# Binder edits against a putative Spirosomataceae antitoxin

The binder covered a largely helical surface of its target, a putative toxin-antitoxin system antitoxin component (TIGR02293 family) from Spirosomataceae. Aromatic and aliphatic side chains lay there among charged groups and stretches of loop. All structures and binding effects here are computed estimates that would need confirmation by experiment.

Target sequence: MKQPIVLTRLQNPLDLIELSRKGLSRAAVDLVAKKLSLSDREMARILNISERTFHRYTPDTQLDTSSTERLLKLMLLYQHGEEVFANLEDFKPWMRQSMRIFGDKSALDLLDTVTGFEWVDNVLSRIEFGTYS

Starting binder, 68 residues: SPSPRAERIERIGERAERTFRRRIARLRALIASSSSSSESDEYMRELRDLRERLIILREYYEFMRRRA

Predicted starting complex, target first:
């Protein structure tokens, strides 16, 4: 998987479901991790894969439906953050910053849960609409 | 020393904070004059939401200032 996934094709929830069921490869995970500056440990935690299992994958290993969905949600979350912050290089450090609204944890620390994904995305939306006036 | 970007971030953040503070003050006044518990509960939910949004914006602008 050397070609990037076109995120604009994920506007329809059914397309996201179909791609999650088809699965993405371990190689796709590595491309995303490099673009987003995430370590193997961080990526494994977000995808809900043990570090041991993650390191055993070959580049062609297909992720299961749940892990593929988490990878896609991660990509969409960072795309939203890039839009709000105007660039990815300001957004990446924000994801790592300890914040009071996140209970003195980082946004990245919350991404091992669906609730955490939704909360971080909600915070991005509140920043987005709070800065327009 | 502040850059033009840093000054813009500071100005926009101060304006946003003033706007939220005015809205919070208005909601506190409405709660104080409310005669029914369901009306008061609705205003209290709005007030909690606005306070959370203000905290989020303060942390965002603090982060952005440090990077300017």
């Amino acid at each position: 998987m050397k070609q990037p996934i076109v995120l604009t094709r994920l506007q329809n929830p059914l397309d996201l479901i179909e791609l999650s069921r088809k699965g993405l490869s371990r190689a796709a995970v590595d491309l995303v991790a490099k673009k987003l500056s995430l370590s193997d440990r961080e990526m494994a935690r977000i995808l809900n894969i043990s570090e041991r299992t993650f390191h055993r994958y070959t580049p062609d290993t297909q992720l299961d439906t749940s892990s593929t969905e988490r990878l896609l949600k991660l990509m969409l979350l960072y795309q939203h953050g890039e839009e709000v912050f105007a660039n990815l290089e300001d957004f990446k450090p924000w994801m790592r910053q300890s914040m009071r609204i996140f209970g003195d944890k980082s946004a990245l620390d919350l991404l091992d849960t669906v609730t955490g994904f939704e909360w971080v995305d909600n915070v991005l939306s509140r920043i987005e609409f709070g800065t327009y006036s | 020393s502040p850059s033009p970007r840093a000054e813009r971030i500071e100005r926009i953040g101060e304006r946003a904070e003033r706007t939220f503070r005015r809205r919070i003050a208005r909601l506190r006044a409405l709660i104080a004059s409310s005669s029914s518990s369901s009306e008061s509960d609705e205003y209290m939910r709005e007030l909690r939401d606005l306070r959370e949004r203000l905290i989020i914006l303060r942390e965002y602008y603090e982060f952005m200032r440090r990077r300017a």

The binder's second helix made most of the starting contacts, running from target Arg126 and Ile127, past the Met99–Ile101 loop, to Phe85, Asp90, Pro93 and Trp94. Each variant was compared with the template, the best design up to that point. All edits were in the binder, and every residue numbered above 68 belongs to the target.

## 1. R53D

Binder Arg53, in the second helix, rested against target Arg126. R53D was predicted to tighten the binder's hold and became the template. Asp53 formed a salt bridge with Arg126, while binder Asp49 traded its own bridge for a backbone hydrogen bond. Replacing a like charge with an opposite one probably explained the gain.

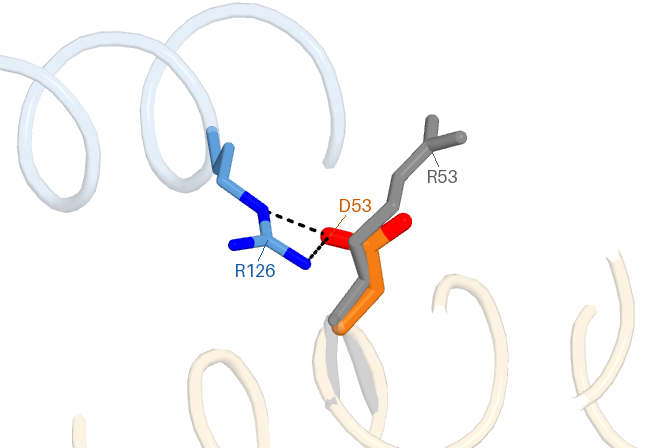
R53D is shown beside Arg126, with the old side chain gray, the new one orange and target residues blue. Dashes in these pictures mark polar contacts in a single prediction; the description keeps to bonds found in a majority of the models.

## 2. E52Y and R67L

In the second helix, Glu52 bridged to Arg126, while Arg67 bridged to Asp90, bonded to the Glu89 backbone and touched Pro93. The modelled interface was about as good as that of the template, which stayed. Tyr52 hydrogen-bonded to Trp119 and lay against Arg126, and Leu67 touched Asp90. New contacts, including a bridge from binder Glu62 to Arg100, may have offset the losses.

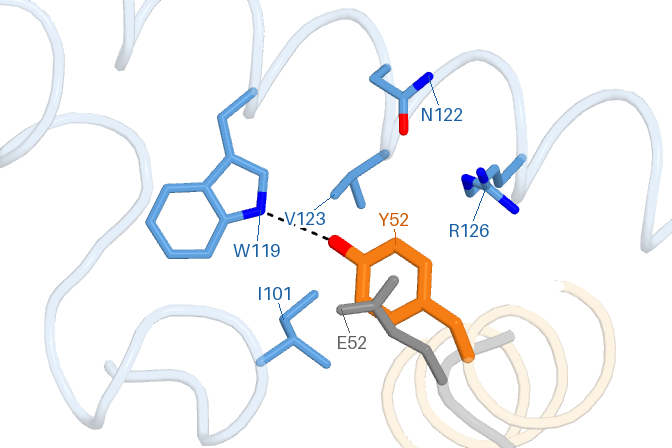
E52Y is shown with target Ile101, Trp119 and Arg126.

## 3. R5K and F63E

Arg5, in the first helix, grazed Asp90, and Phe63, in the second, nestled against Phe85, Pro93 and Trp94. The variant was predicted to bind far more loosely and could not be placed reliably. A carboxylate in that hydrophobic patch seemed the likelier cause, though the edits were not separated.

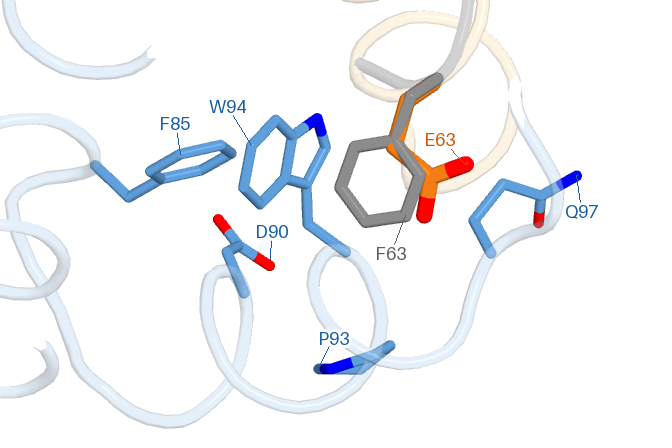
F63E is laid onto the template's pose near target Phe85, Pro93 and Trp94.

## 4. E52D and M64E

Glu52 paired with Arg126, and Met64, late in the second helix, leaned on Phe85. Together the edits left the predicted hold much looser, with no dependable pose. Putting a charge against the Phe85 ring may have been costly, but the shorter acid at 52 could also have contributed.

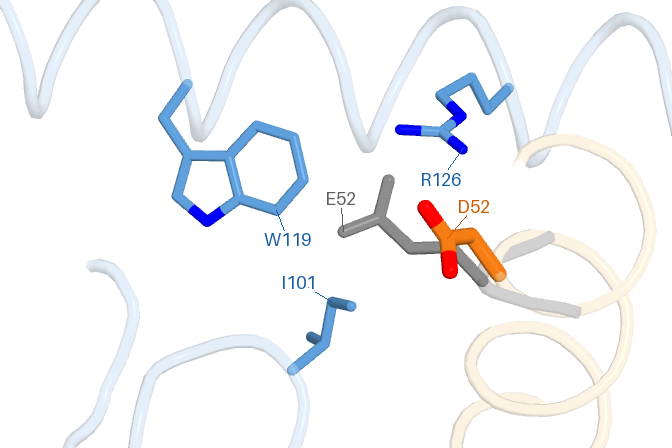
E52D is overlaid on the template's pose near target Ile101, Trp119 and Arg126.

## 5. E52R

This edit reversed the charge of Glu52, a partner of Arg126. Computed binding roughly matched the template's, and the edit was not kept. Arg52 found no steady target contact, suggesting that this bridge was dispensable while binder Asp53 was present.

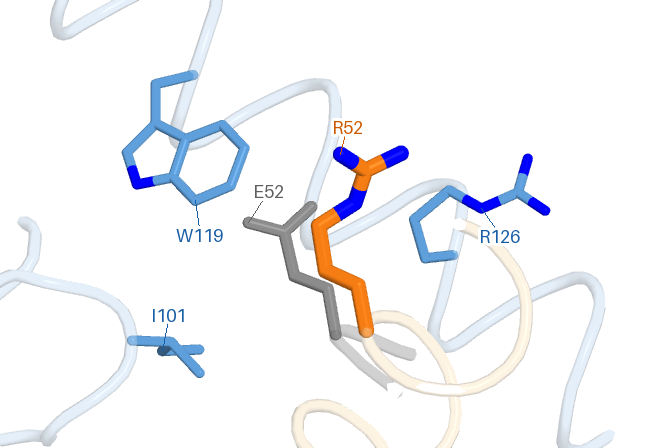
E52R is shown with target Ile101, Trp119 and Arg126.

## 6. D53E

Asp53, bridged to Arg126, was lengthened by one methylene group. The result was a looser predicted binder than the template. Glu53 still formed the bridge and also lay against Arg126, so the contacts did not explain the loss. Perhaps the shorter acid held its charge in place with less strain.

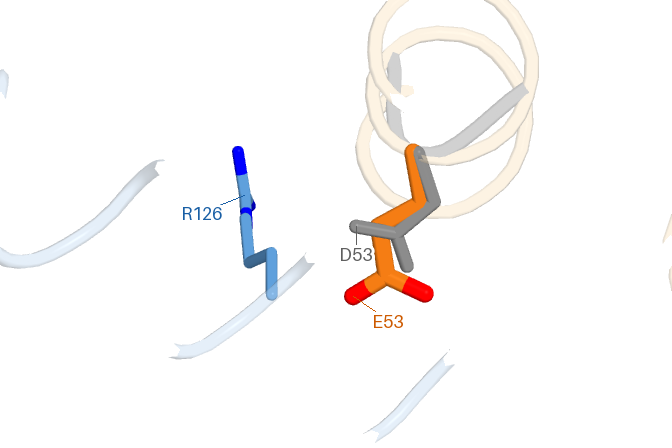
D53E is shown beside target Arg126.

## 7. Y60L

Tyr60, in the second helix, lay against Phe85, Ile127 and Thr131. Y60L greatly loosened the modelled hold, and no trustworthy pose emerged. Leucine is hydrophobic but smaller, and probably could not span the surface that the ring had covered.

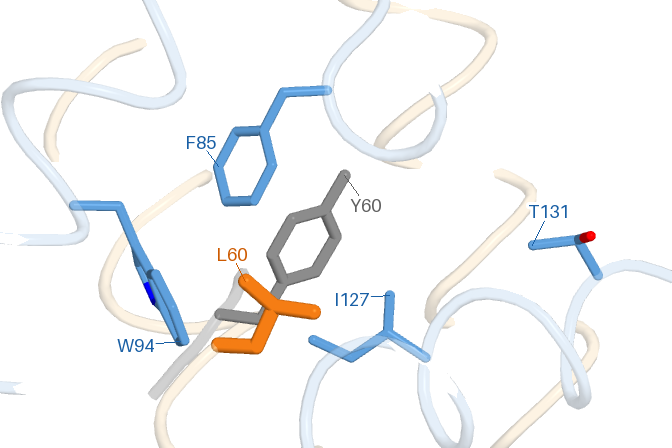
Y60L is laid onto the template's pose among target Phe85, Trp94, Ile127 and Thr131.

## 8. E52Q

Glu52, bridged to Arg126, became its neutral amide counterpart. The predicted interface was about equal to that of the template, which remained. Gln52 touched Arg126 and hydrogen-bonded to it, apparently an adequate substitute for the charge pair.

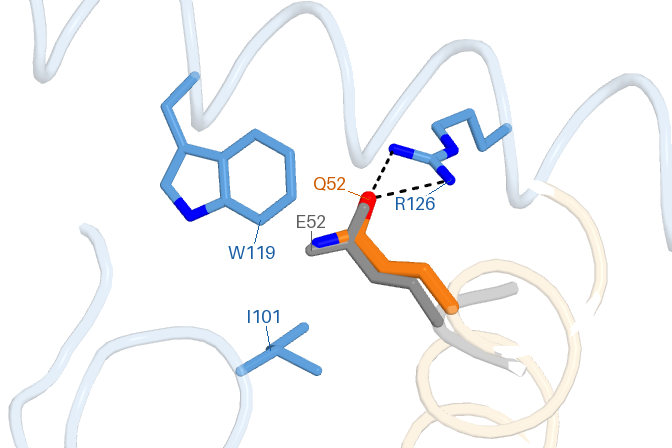
E52Q is shown with target Ile101, Trp119 and Arg126.

## 9. A16V and D49N

Ala16, in the first helix, had no steady target contact, and Asp49, in the second, made a backbone hydrogen bond to Arg126. This variant was predicted to bind more tightly and became the template.

Asn49 kept that bond, and Val16 brushed Gly130 and Thr131. Binder Arg15 gained a bond to the Thr131 backbone, and Leu57 reached Ile127. A bulkier residue at 16, or less crowding of acids near Arg126, might have helped, but neither edit was tested alone.

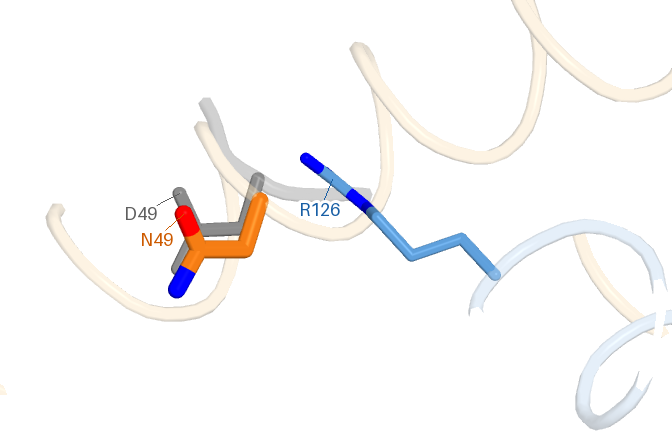
D49N is shown beside target Arg126.

## 10. R23P

Arg23, within the first helix, made only glancing contact with Ser133. R23P left the computed hold far looser. Pro23 touched Tyr132, but the pose shifted, and binder Arg5, Arg15 and Phe20 lost their contacts with Asp90, Thr131 and Gly130, respectively. Proline lacks the backbone hydrogen that a helix uses for bonding, so it probably distorted this one.

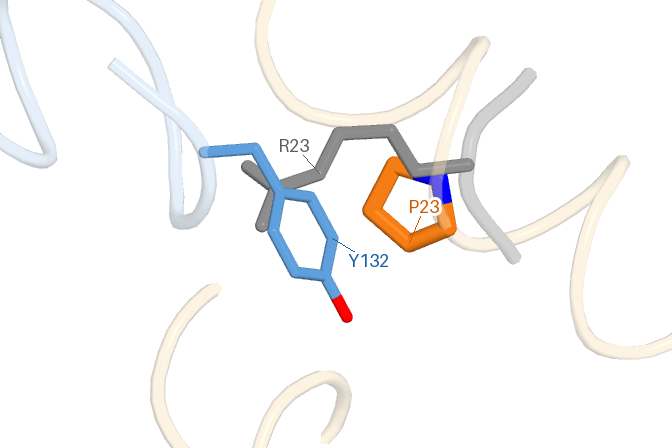
R23P is shown near target Tyr132, with the old binder laid onto the new pose.

## 11. E52Y and D53Q

Both acids bridged to Arg126, and Glu52 also touched Ile101. The modelled interface was much worse than the template's. Tyr52 bonded to Trp119 and Gln53 to Arg126, but both salt bridges were gone. Since Tyr52 had been tolerated in variant 2, losing the charge at 53, or both charges together, was the likely cause.

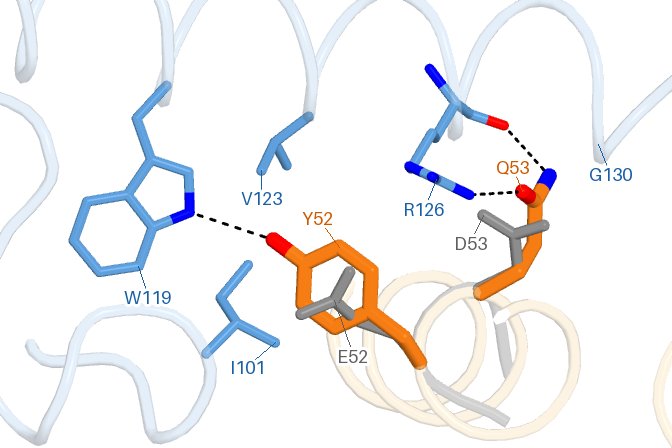
E52Y and D53Q are shown with target Ile101, Trp119 and Arg126.

## 12. F63L and R66Y

Phe63 sat against Phe85, Pro93 and Trp94, while Arg66, near the end of the second helix, skimmed Gln97. The variant was expected to bind far more loosely, and its placement was uncertain. Leucine may have filled the patch less well than a flat ring, although Tyr66 could also have interfered.

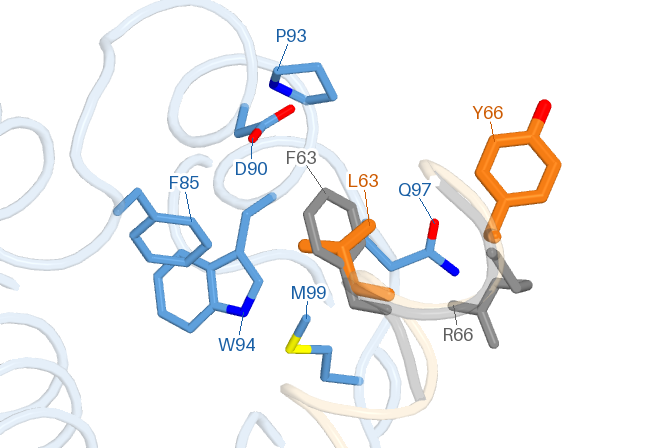
F63L and R66Y are overlaid on the template's pose near target Phe85, Pro93, Trp94 and Gln97.

## 13. E59R and R67K

Glu59, in the second helix, lay along Met99 and Arg100 and hydrogen-bonded to the backbone of Arg100 and Ile101. Arg67 engaged Glu89, Asp90 and Pro93. The edits loosened the predicted hold sharply, leaving no reliable pose. Arginine cannot accept backbone hydrogen bonds as a carboxylate does, and might be repelled by Arg100. The part played by Lys67 was unresolved.

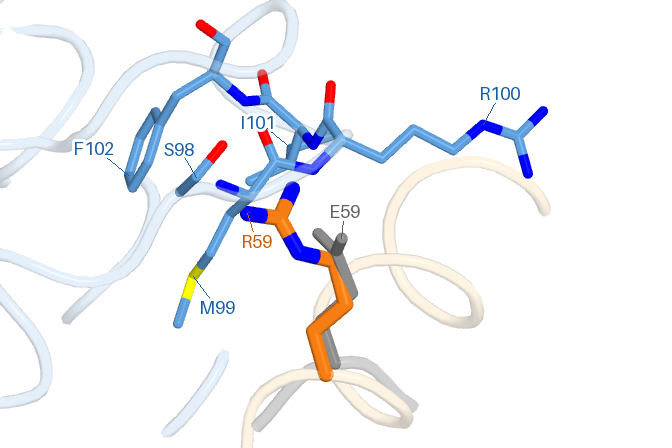
E59R is laid onto the template's pose beside target Met99, Arg100 and Ile101.

## 14. E52Q

Glu52 touched Ile101 and bridged to Arg126 in the template that now carried Val16 and Asn49. With E52Q, the computed interface was about as good, and the template stayed. Gln52 hydrogen-bonded to Arg126. Binder Arg15 and Asn49 lost their hydrogen bonds to the target, suggesting that these contributed little.

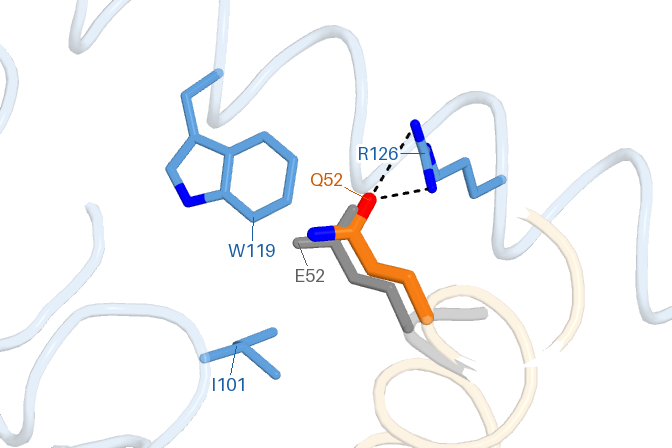
E52Q is shown near target Ile101, Trp119 and Arg126.

## 15. E52D and E59R

Glu52 contacted Ile101 and Arg126, and Glu59 gripped the backbone of the Met99–Ile101 loop. The resulting binder was predicted to be far looser than the template. Asp52 only grazed Arg126, and Arg59 only brushed Met99. Because position 52 had tolerated other changes, the lost loop bonds were the stronger suspect, though unproven.

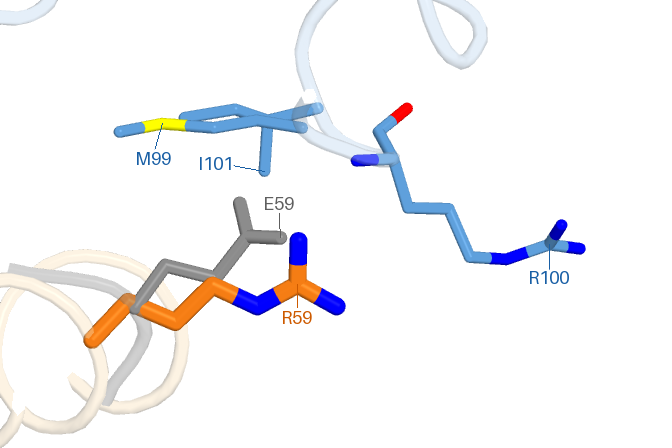
E59R is shown beside target Met99, Arg100 and Ile101.

## 16. R5E

Arg5 formed a salt bridge with Asp90 in this template. R5E left the predicted hold about as it was and was not carried forward. Glu5 had no steady target contact, while binder Tyr60 and Tyr61 gained contact with Thr131. The peripheral bridge apparently mattered little.

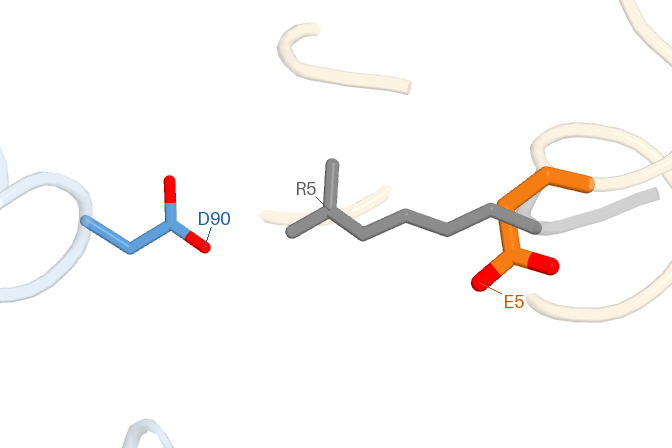
R5E is shown near target Asp90.

## 17. Y60E and R66A

Tyr60 covered Phe85 and Ile127, and Arg66 lightly touched Gln97. The predicted interface was far worse than the template's, with no convincing pose. Replacing the ring with a charge probably mattered most, since editing Tyr60 alone had been very costly in variant 7.

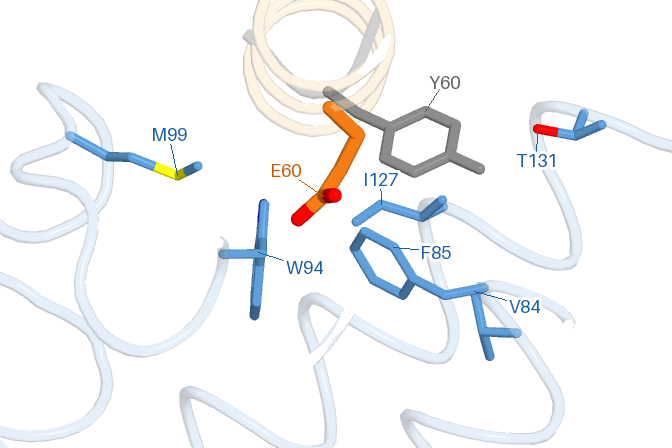
Y60E is overlaid on the template's pose near target Phe85, Ile127 and Thr131.

## 18. L27T and L57M

Leu27, in the first helix, had no steady target contact, and Leu57, in the second, touched Ile127 and Gly130. The variant was a tighter predicted binder and became the template.

Thr27 stayed clear of the target, while Met57 kept both contacts and added Thr131. Binder Ile55 regained Ile101, although the Arg5 bridge and Arg15 bond disappeared. Methionine's longer, flexible chain may have fitted this surface better, but an indirect effect of Thr27 remained possible.

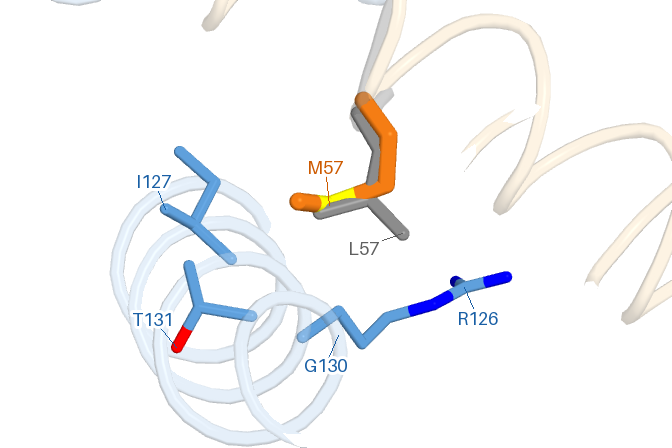
L57M is shown against target Ile127, Gly130 and Thr131.

## 19. E52S and E59D

Glu52 bridged to Arg126, and Glu59 bonded to the backbone of Arg100 and Ile101. Shortening both loosened the modelled hold, so the template stayed. Ser52 just skimmed Ile101, and Asp59 kept only the bond to Arg100. Aspartate was probably too short to engage the whole loop, though the lost bridge may have contributed.

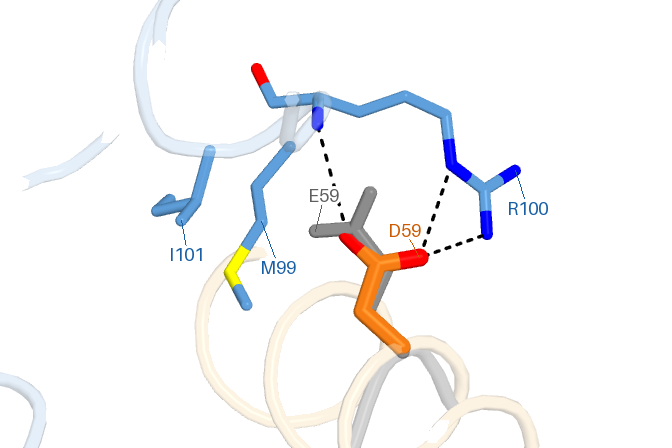
E59D is shown beside target Met99, Arg100 and Ile101.

## What the predictions favored

The best design was variant 18, carrying A16V, L27T, D49N, R53D and L57M. It had a confidently modelled interface and was predicted to bind far better than the start.

Final binder: SPSPRAERIERIGERVERTFRRRIARTRALIASSSSSSESDEYMRELRNLREDLIIMREYYEFMRRRA

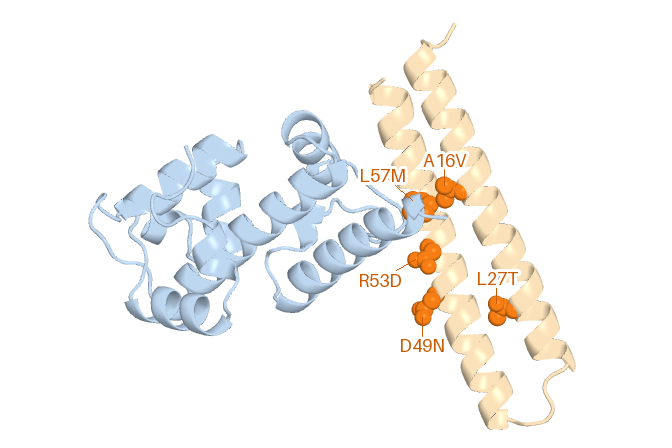
The final complex shows the target in pale blue, the binder in pale orange and the side chains changed from the start as orange spheres.

The predictions favored an interface carried by the binder's second helix. Target Arg126 was best met by a short acid at 53, and the backbone of Arg100 and Ile101 by glutamate at 59. Between them, binder Ile56, never edited, touched Ile101, Val123 and Ile127. The hydrophobic surface around Phe85 appeared to want aromatic rings at 60 and 63 and a nonpolar chain at 64, while methionine at 57 suited Ile127, Gly130 and Thr131. The evidence for 57, 59, 63 and 64 came only from paired edits.

Positions 5 and 52 tolerated even charge reversal, and the Arg67 bridge to Asp90 seemed replaceable. The changes to avoid, by these predictions, were smaller or charged residues on the hydrophobic face, a shortened or positive side chain at 59, loss of both acids beside Arg126, and proline within the first helix.